The target is a Cro/C1-type HTH DNA-binding domain-containing protein from Sphingomonas.

Target sequence: MTAPLRPLPRLKQLAREINVTVPTLARVIGRSETYFRKRWNADTYLLDLPGEEIETLARFFGVPASELGG

Starting nanobody, numbered sequentially: QVQLQESGGGLVQAGGSLRLSCAASGSISSDYLMGWYRQAPGKEREFVAAIFSDGRTFYADSVKGRFTISRDNAKNTVYLQMNSLKPEDTAVYYCAVRLYRYYSGRYWGQGTQVTVSS

All structures and binding effects here are computed, not measured.

The binder's CDR2 residue Phe52 rests against target Arg59 and Phe60, while its Arg56 grazes target Val28 and Thr56. How would a candidate carrying F52Y+R56W fare against the starting template?

Prediction: Likely far worse. No reliable binding pose emerges, and this pair alone cannot show which change is responsible.

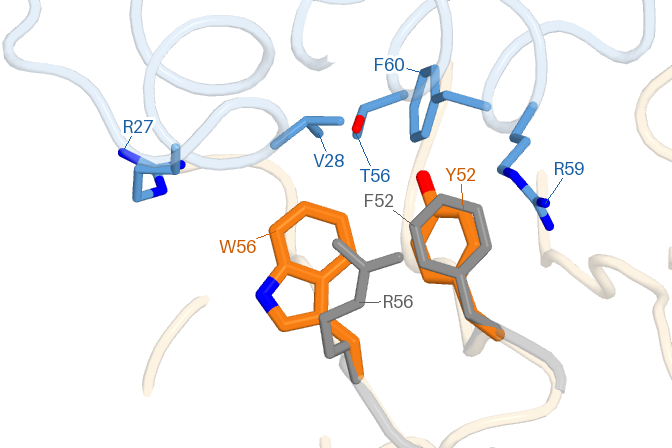
F52Y+R56W is overlaid on the template's pose, with old side chains gray, new ones orange, and target Arg27, Val28, Thr56, Arg59 and Phe60 blue. Each close-up shows one of several predicted models, with close polar atoms joined by dashes; the text counts only contacts that most of the models share.

Leu99, in CDR3, only brushes target Gly62. Is binding up, down or flat after L99D?

Prediction: Down. Asp99 finds no lasting partner. Binder Tyr59 and Tyr100 gain hydrogen bonds, but CDR3 loses packing against target Glu55, Ala58 and Val63, suggesting that the loop shifts unfavorably.

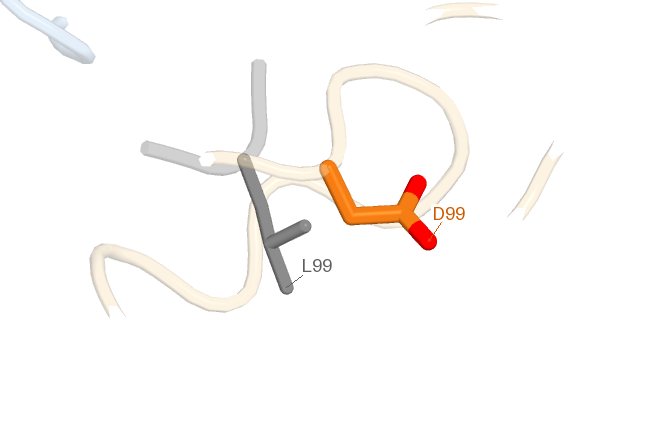
L99D is shown with no target residue near enough to draw.

Binder Phe52 contacts target Arg59 and Phe60, and CDR3's Arg98 lies against target Phe61 and Gly62. Does F52Y+R98E retain, exceed or fall short of the template's binding?

Prediction: It falls far short, with no dependable pose. Suspicion falls on the recurring F52Y, though the charge reversal may also matter.

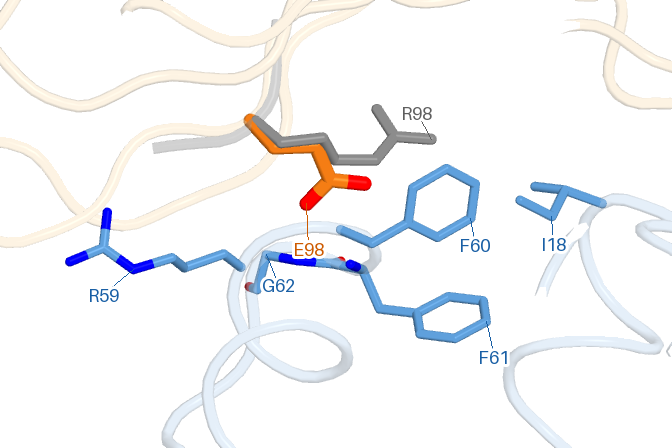
R98E is overlaid on the template's pose near target Phe60, Phe61 and Gly62.

Does F52Y alone, adding a hydroxyl to the binder ring that meets target Arg59 and Phe60, hurt binding?

Prediction: Yes, severely. This change suffices to leave the pose uncertain, perhaps because burying a hydroxyl without a hydrogen-bond partner is costly.

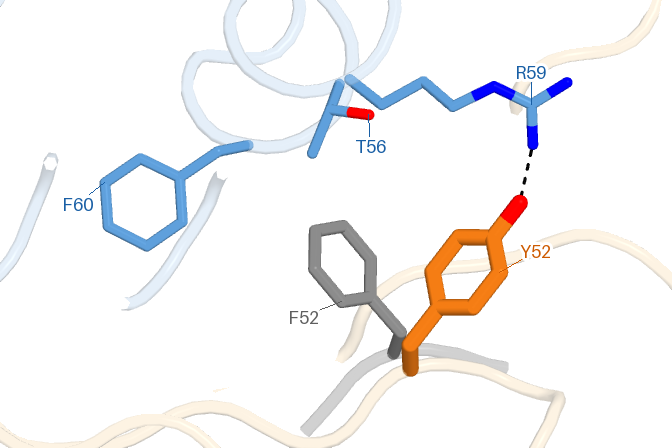
F52Y appears with target Thr56, Arg59 and Phe60.

Were the binder to carry F52Q, replacing that same ring with a flexible amide, how would it compare with the template?

Prediction: Likely far worse, again without a trustworthy pose. The patch around target Phe60 seems to favor a nonpolar partner here.

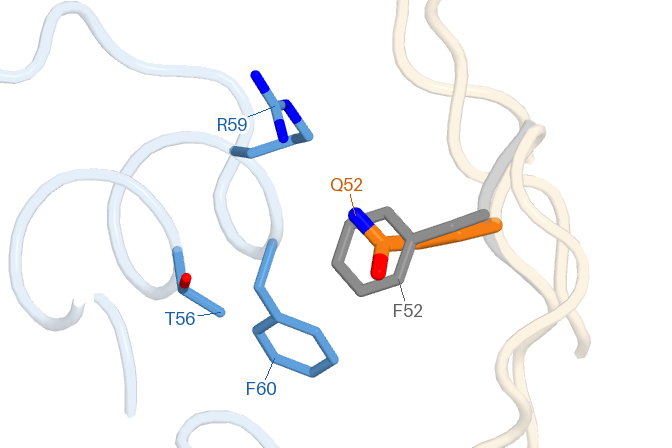
F52Q appears with target Thr56, Arg59 and Phe60.

CDR2's Tyr59 hydrogen-bonds through its backbone to target Arg27. Is binding up, down or flat after Y59V?

Prediction: Sharply down, with no settled pose. Valine has the same backbone groups, so the contact alone does not explain this. The tyrosine ring may support the local fold.

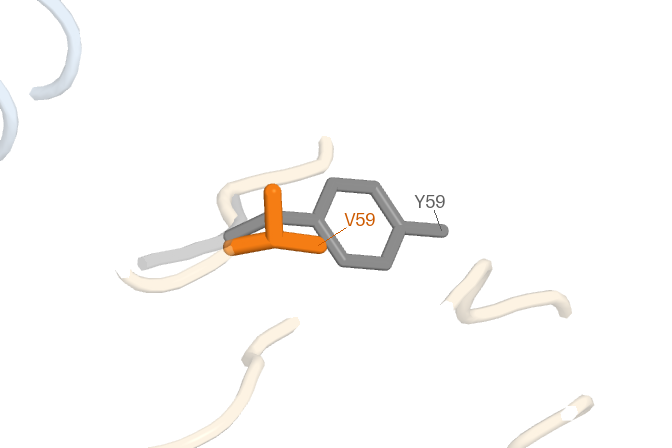
Y59V is shown with no target residue within drawing range.

CDR2's Phe58 sits against target Arg27 and Val28. Does F58Y retain, exceed or fall short of the template's binding?

Prediction: It falls far short, and the binder cannot be placed reliably. The added hydroxyl may crowd a snug, largely nonpolar contact.

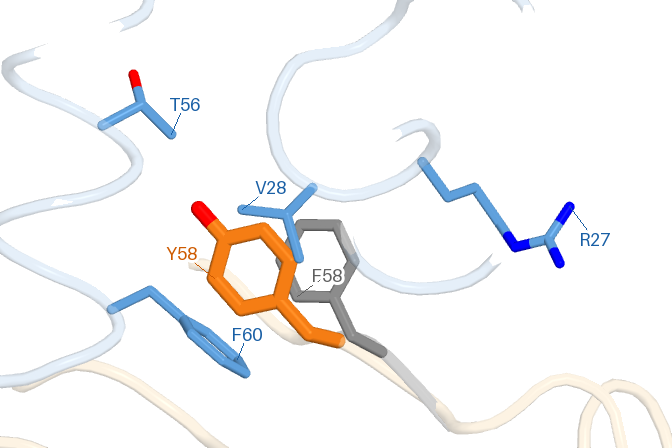
F58Y appears with target Arg27, Val28, Thr56 and Phe60.

In CDR3, Arg98 leans on target Phe61 and Gly62, and neighboring Leu99 skims that glycine. Does R98L+L99D hurt binding?

Prediction: No, it helps, and this candidate becomes the template. Leu98 contacts target Gly62, while Asp99 has no steady partner. Binder Tyr100 gains a hydrogen bond to the backbone of target Arg59, although it and binder Phe52 lose some packing. Since L99D alone does worse, R98L appears responsible, at least alongside Asp99. Leucine may suit this nonpolar spot better than a charged side chain.

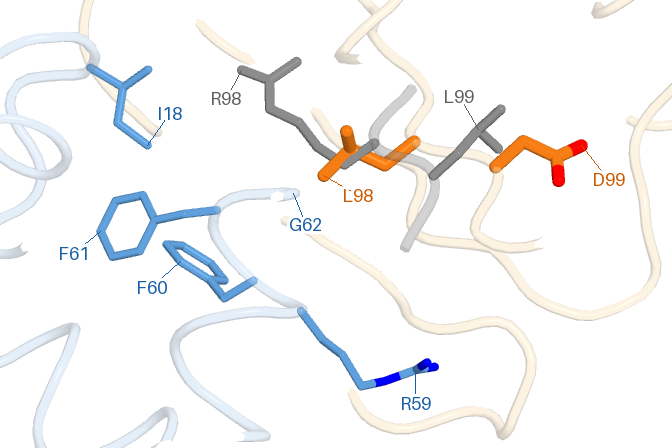
R98L+L99D appears with target Ile18, Arg59, Phe60, Phe61 and Gly62.

CDR1's Leu33 nestles against target Phe60. How would a binder carrying L33F fare relative to the new template?

Prediction: Likely far worse. Phe33 still meets target Phe60, so the contacts offer no clear explanation, though the larger ring may crowd the site.

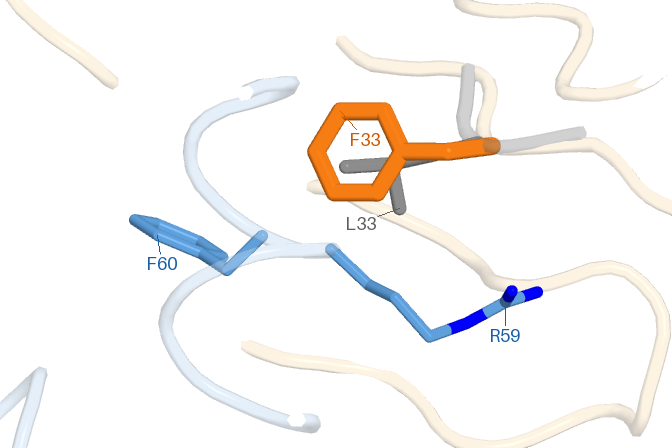
L33F appears with target Arg59 and Phe60.

In this template, CDR2's Arg56 has no consistent target contact. Is binding up, down or flat after R56Q?

Prediction: Far down, with no credible pose. No direct contact accounts for this, but an effect on charge balance or loop shape is possible.

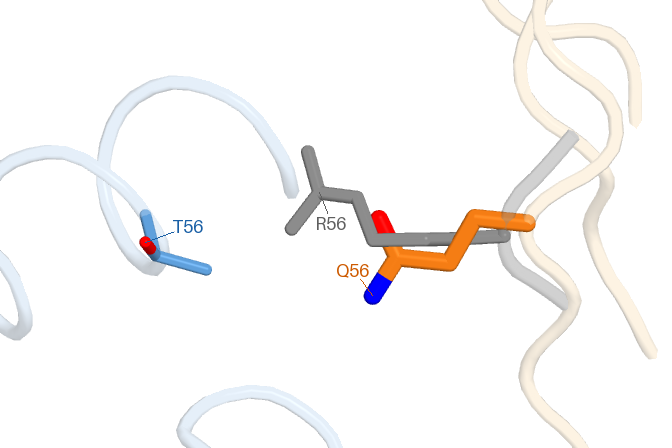
R56Q is overlaid on the template's pose near target Thr56.

CDR3's Arg106 now lightly touches target Ile18, Phe60 and Phe61. Does R106F retain, exceed or fall short of the template's binding?

Prediction: It falls far short, leaving the pose unresolved. Despite those nonpolar neighbors, this position lies near target Arg10 and Glu17 in the starting design and may need a polar side chain.

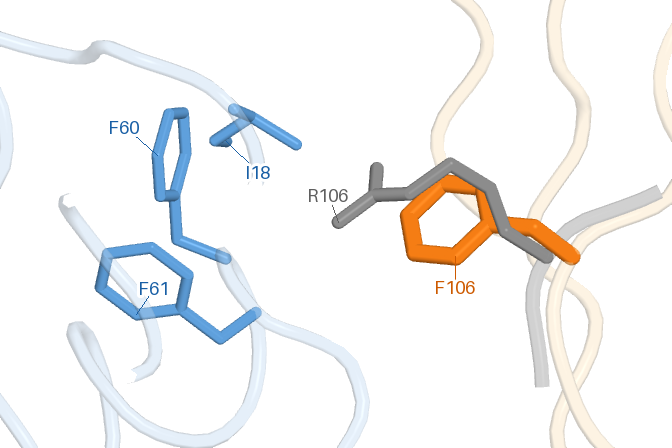
R106F is overlaid on the template's pose near target Ile18, Phe60 and Phe61.

CDR3's Tyr103 covers target Gly62, Val63 and Pro64 and hydrogen-bonds to that glycine's backbone. Does Y103N hurt binding?

Prediction: No, it helps, and the change joins the template. Asn103 merely grazes target Pro64, but binder Leu98 now reaches target Phe61. Binder Tyr100 gains packing against target Gly62 and shifts its hydrogen bond from the backbone of target Arg59 to the side chain. Removing a bulky ring may let the loop settle better.

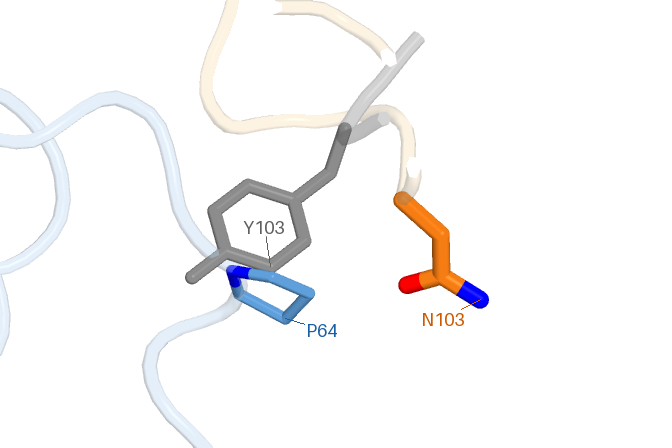
Y103N appears near target Pro64, with the earlier binder overlaid on the new pose.

Binder Leu33 still rests on target Phe60. How would a candidate with L33T fare against the template?

Prediction: Likely far better, and it becomes the template. Thr33 hydrogen-bonds to the backbone of target Arg59, and binder Asp54 gains a salt bridge to that arginine. Binder Ala50 and Ser104 meet target Phe60 and Pro64, respectively, while binder Leu98 leaves target Phe61. Unlike phenylalanine, threonine probably frees space while satisfying a backbone polar group.

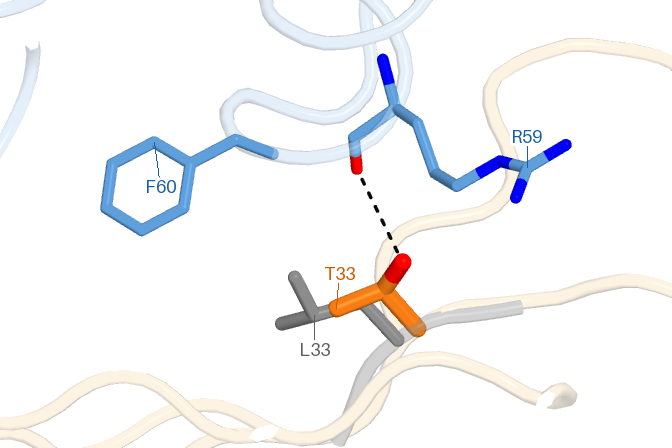
L33T appears with target Arg59 and Phe60.

CDR3's Gly105 makes only glancing contact with target Gly62. Is binding up, down or flat after G105N?

Prediction: Flat, so the template stays. Asn105 touches the same residue just as lightly, apparently fitting without adding anything useful.

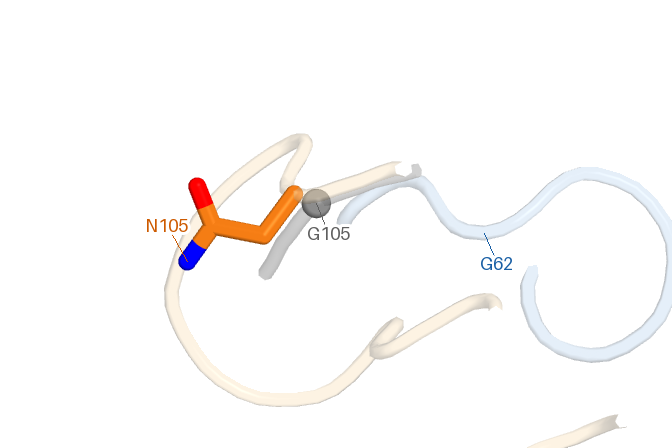
G105N appears with target Gly62.

Binder Arg106 now forms a salt bridge with target Glu17, sits near the like charge of target Arg10, and lies against target Phe61 and Gly62. Does R106N retain, exceed or fall short of the template's binding?

Prediction: It roughly retains it, and the template keeps arginine. Asn106 contacts target Gly62 and hydrogen-bonds to its backbone, while binder Ser104 leaves target Pro64. The new bond and reduced repulsion may offset the lost salt bridge.

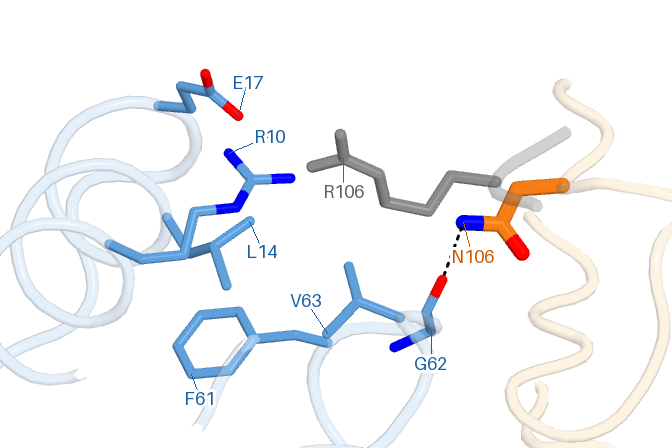
R106N appears with target Arg10, Glu17, Phe61 and Gly62.

Binder Phe52 now fits against target Thr56, Arg59 and Phe60. Does F52W hurt binding?

Prediction: Yes, it does. Trp52 keeps target Thr56 and Arg59 but loses Phe60. Binder Ala50 also loses that ring, binder Asp54 its salt bridge, and binder Phe58 its contact with target Arg27. The larger indole probably wedges CDR2 away.

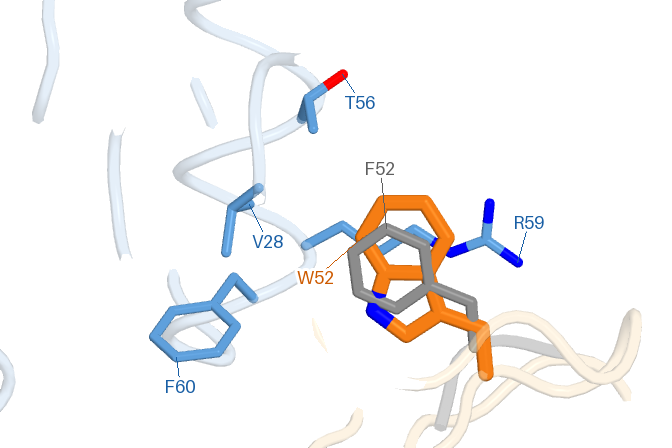
F52W appears with target Val28, Thr56, Arg59 and Phe60.

The best design, predicted to bind far better than the start, carries L33T+R98L+L99D+Y103N: QVQLQESGGGLVQAGGSLRLSCAASGSISSDYTMGWYRQAPGKEREFVAAIFSDGRTFYADSVKGRFTISRDNAKNTVYLQMNSLKPEDTAVYYCAVLDYRYNSGRYWGQGTQVTVSS

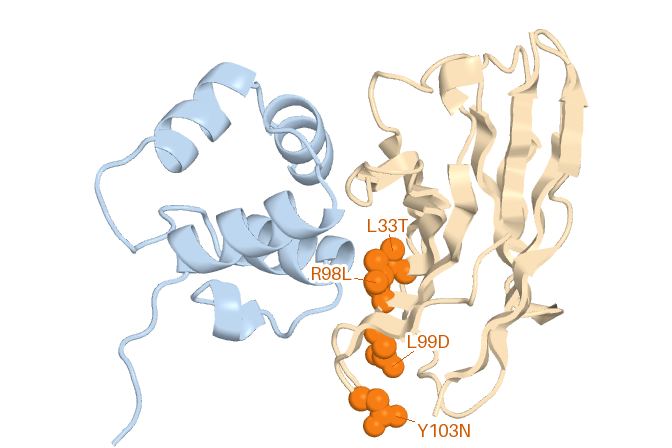
The final complex shows the target in pale blue, the binder in pale orange, and side chains that differ from the start as orange spheres.

The predictions favor a closely fitted nonpolar core with polar partners around target Arg59. In the confidently modelled final interface, binder Phe47, Ala50 and Phe52 surround target Phe60, and binder Phe58 covers target Arg27 and Val28. Target Arg59 takes salt bridges from binder Asp31 and Asp54 and hydrogen bonds from binder Thr33 and Tyr100. The framework contributes contacts that no candidate tests, including Tyr37 and Phe47 against target Ile18 and binder Asp61 paired with target Arg27.

On the binder, the predictions favor phenylalanine at 52 and 58, a small hydrogen-bonding residue at 33, leucine at 98 alongside Asp99, a compact polar residue at 103, and arginine or asparagine at 106. They argue against replacing Arg56 or Tyr59, making L99D alone, putting phenylalanine at 33 or 106, and adding polarity or bulk to CDR2's two phenyl rings.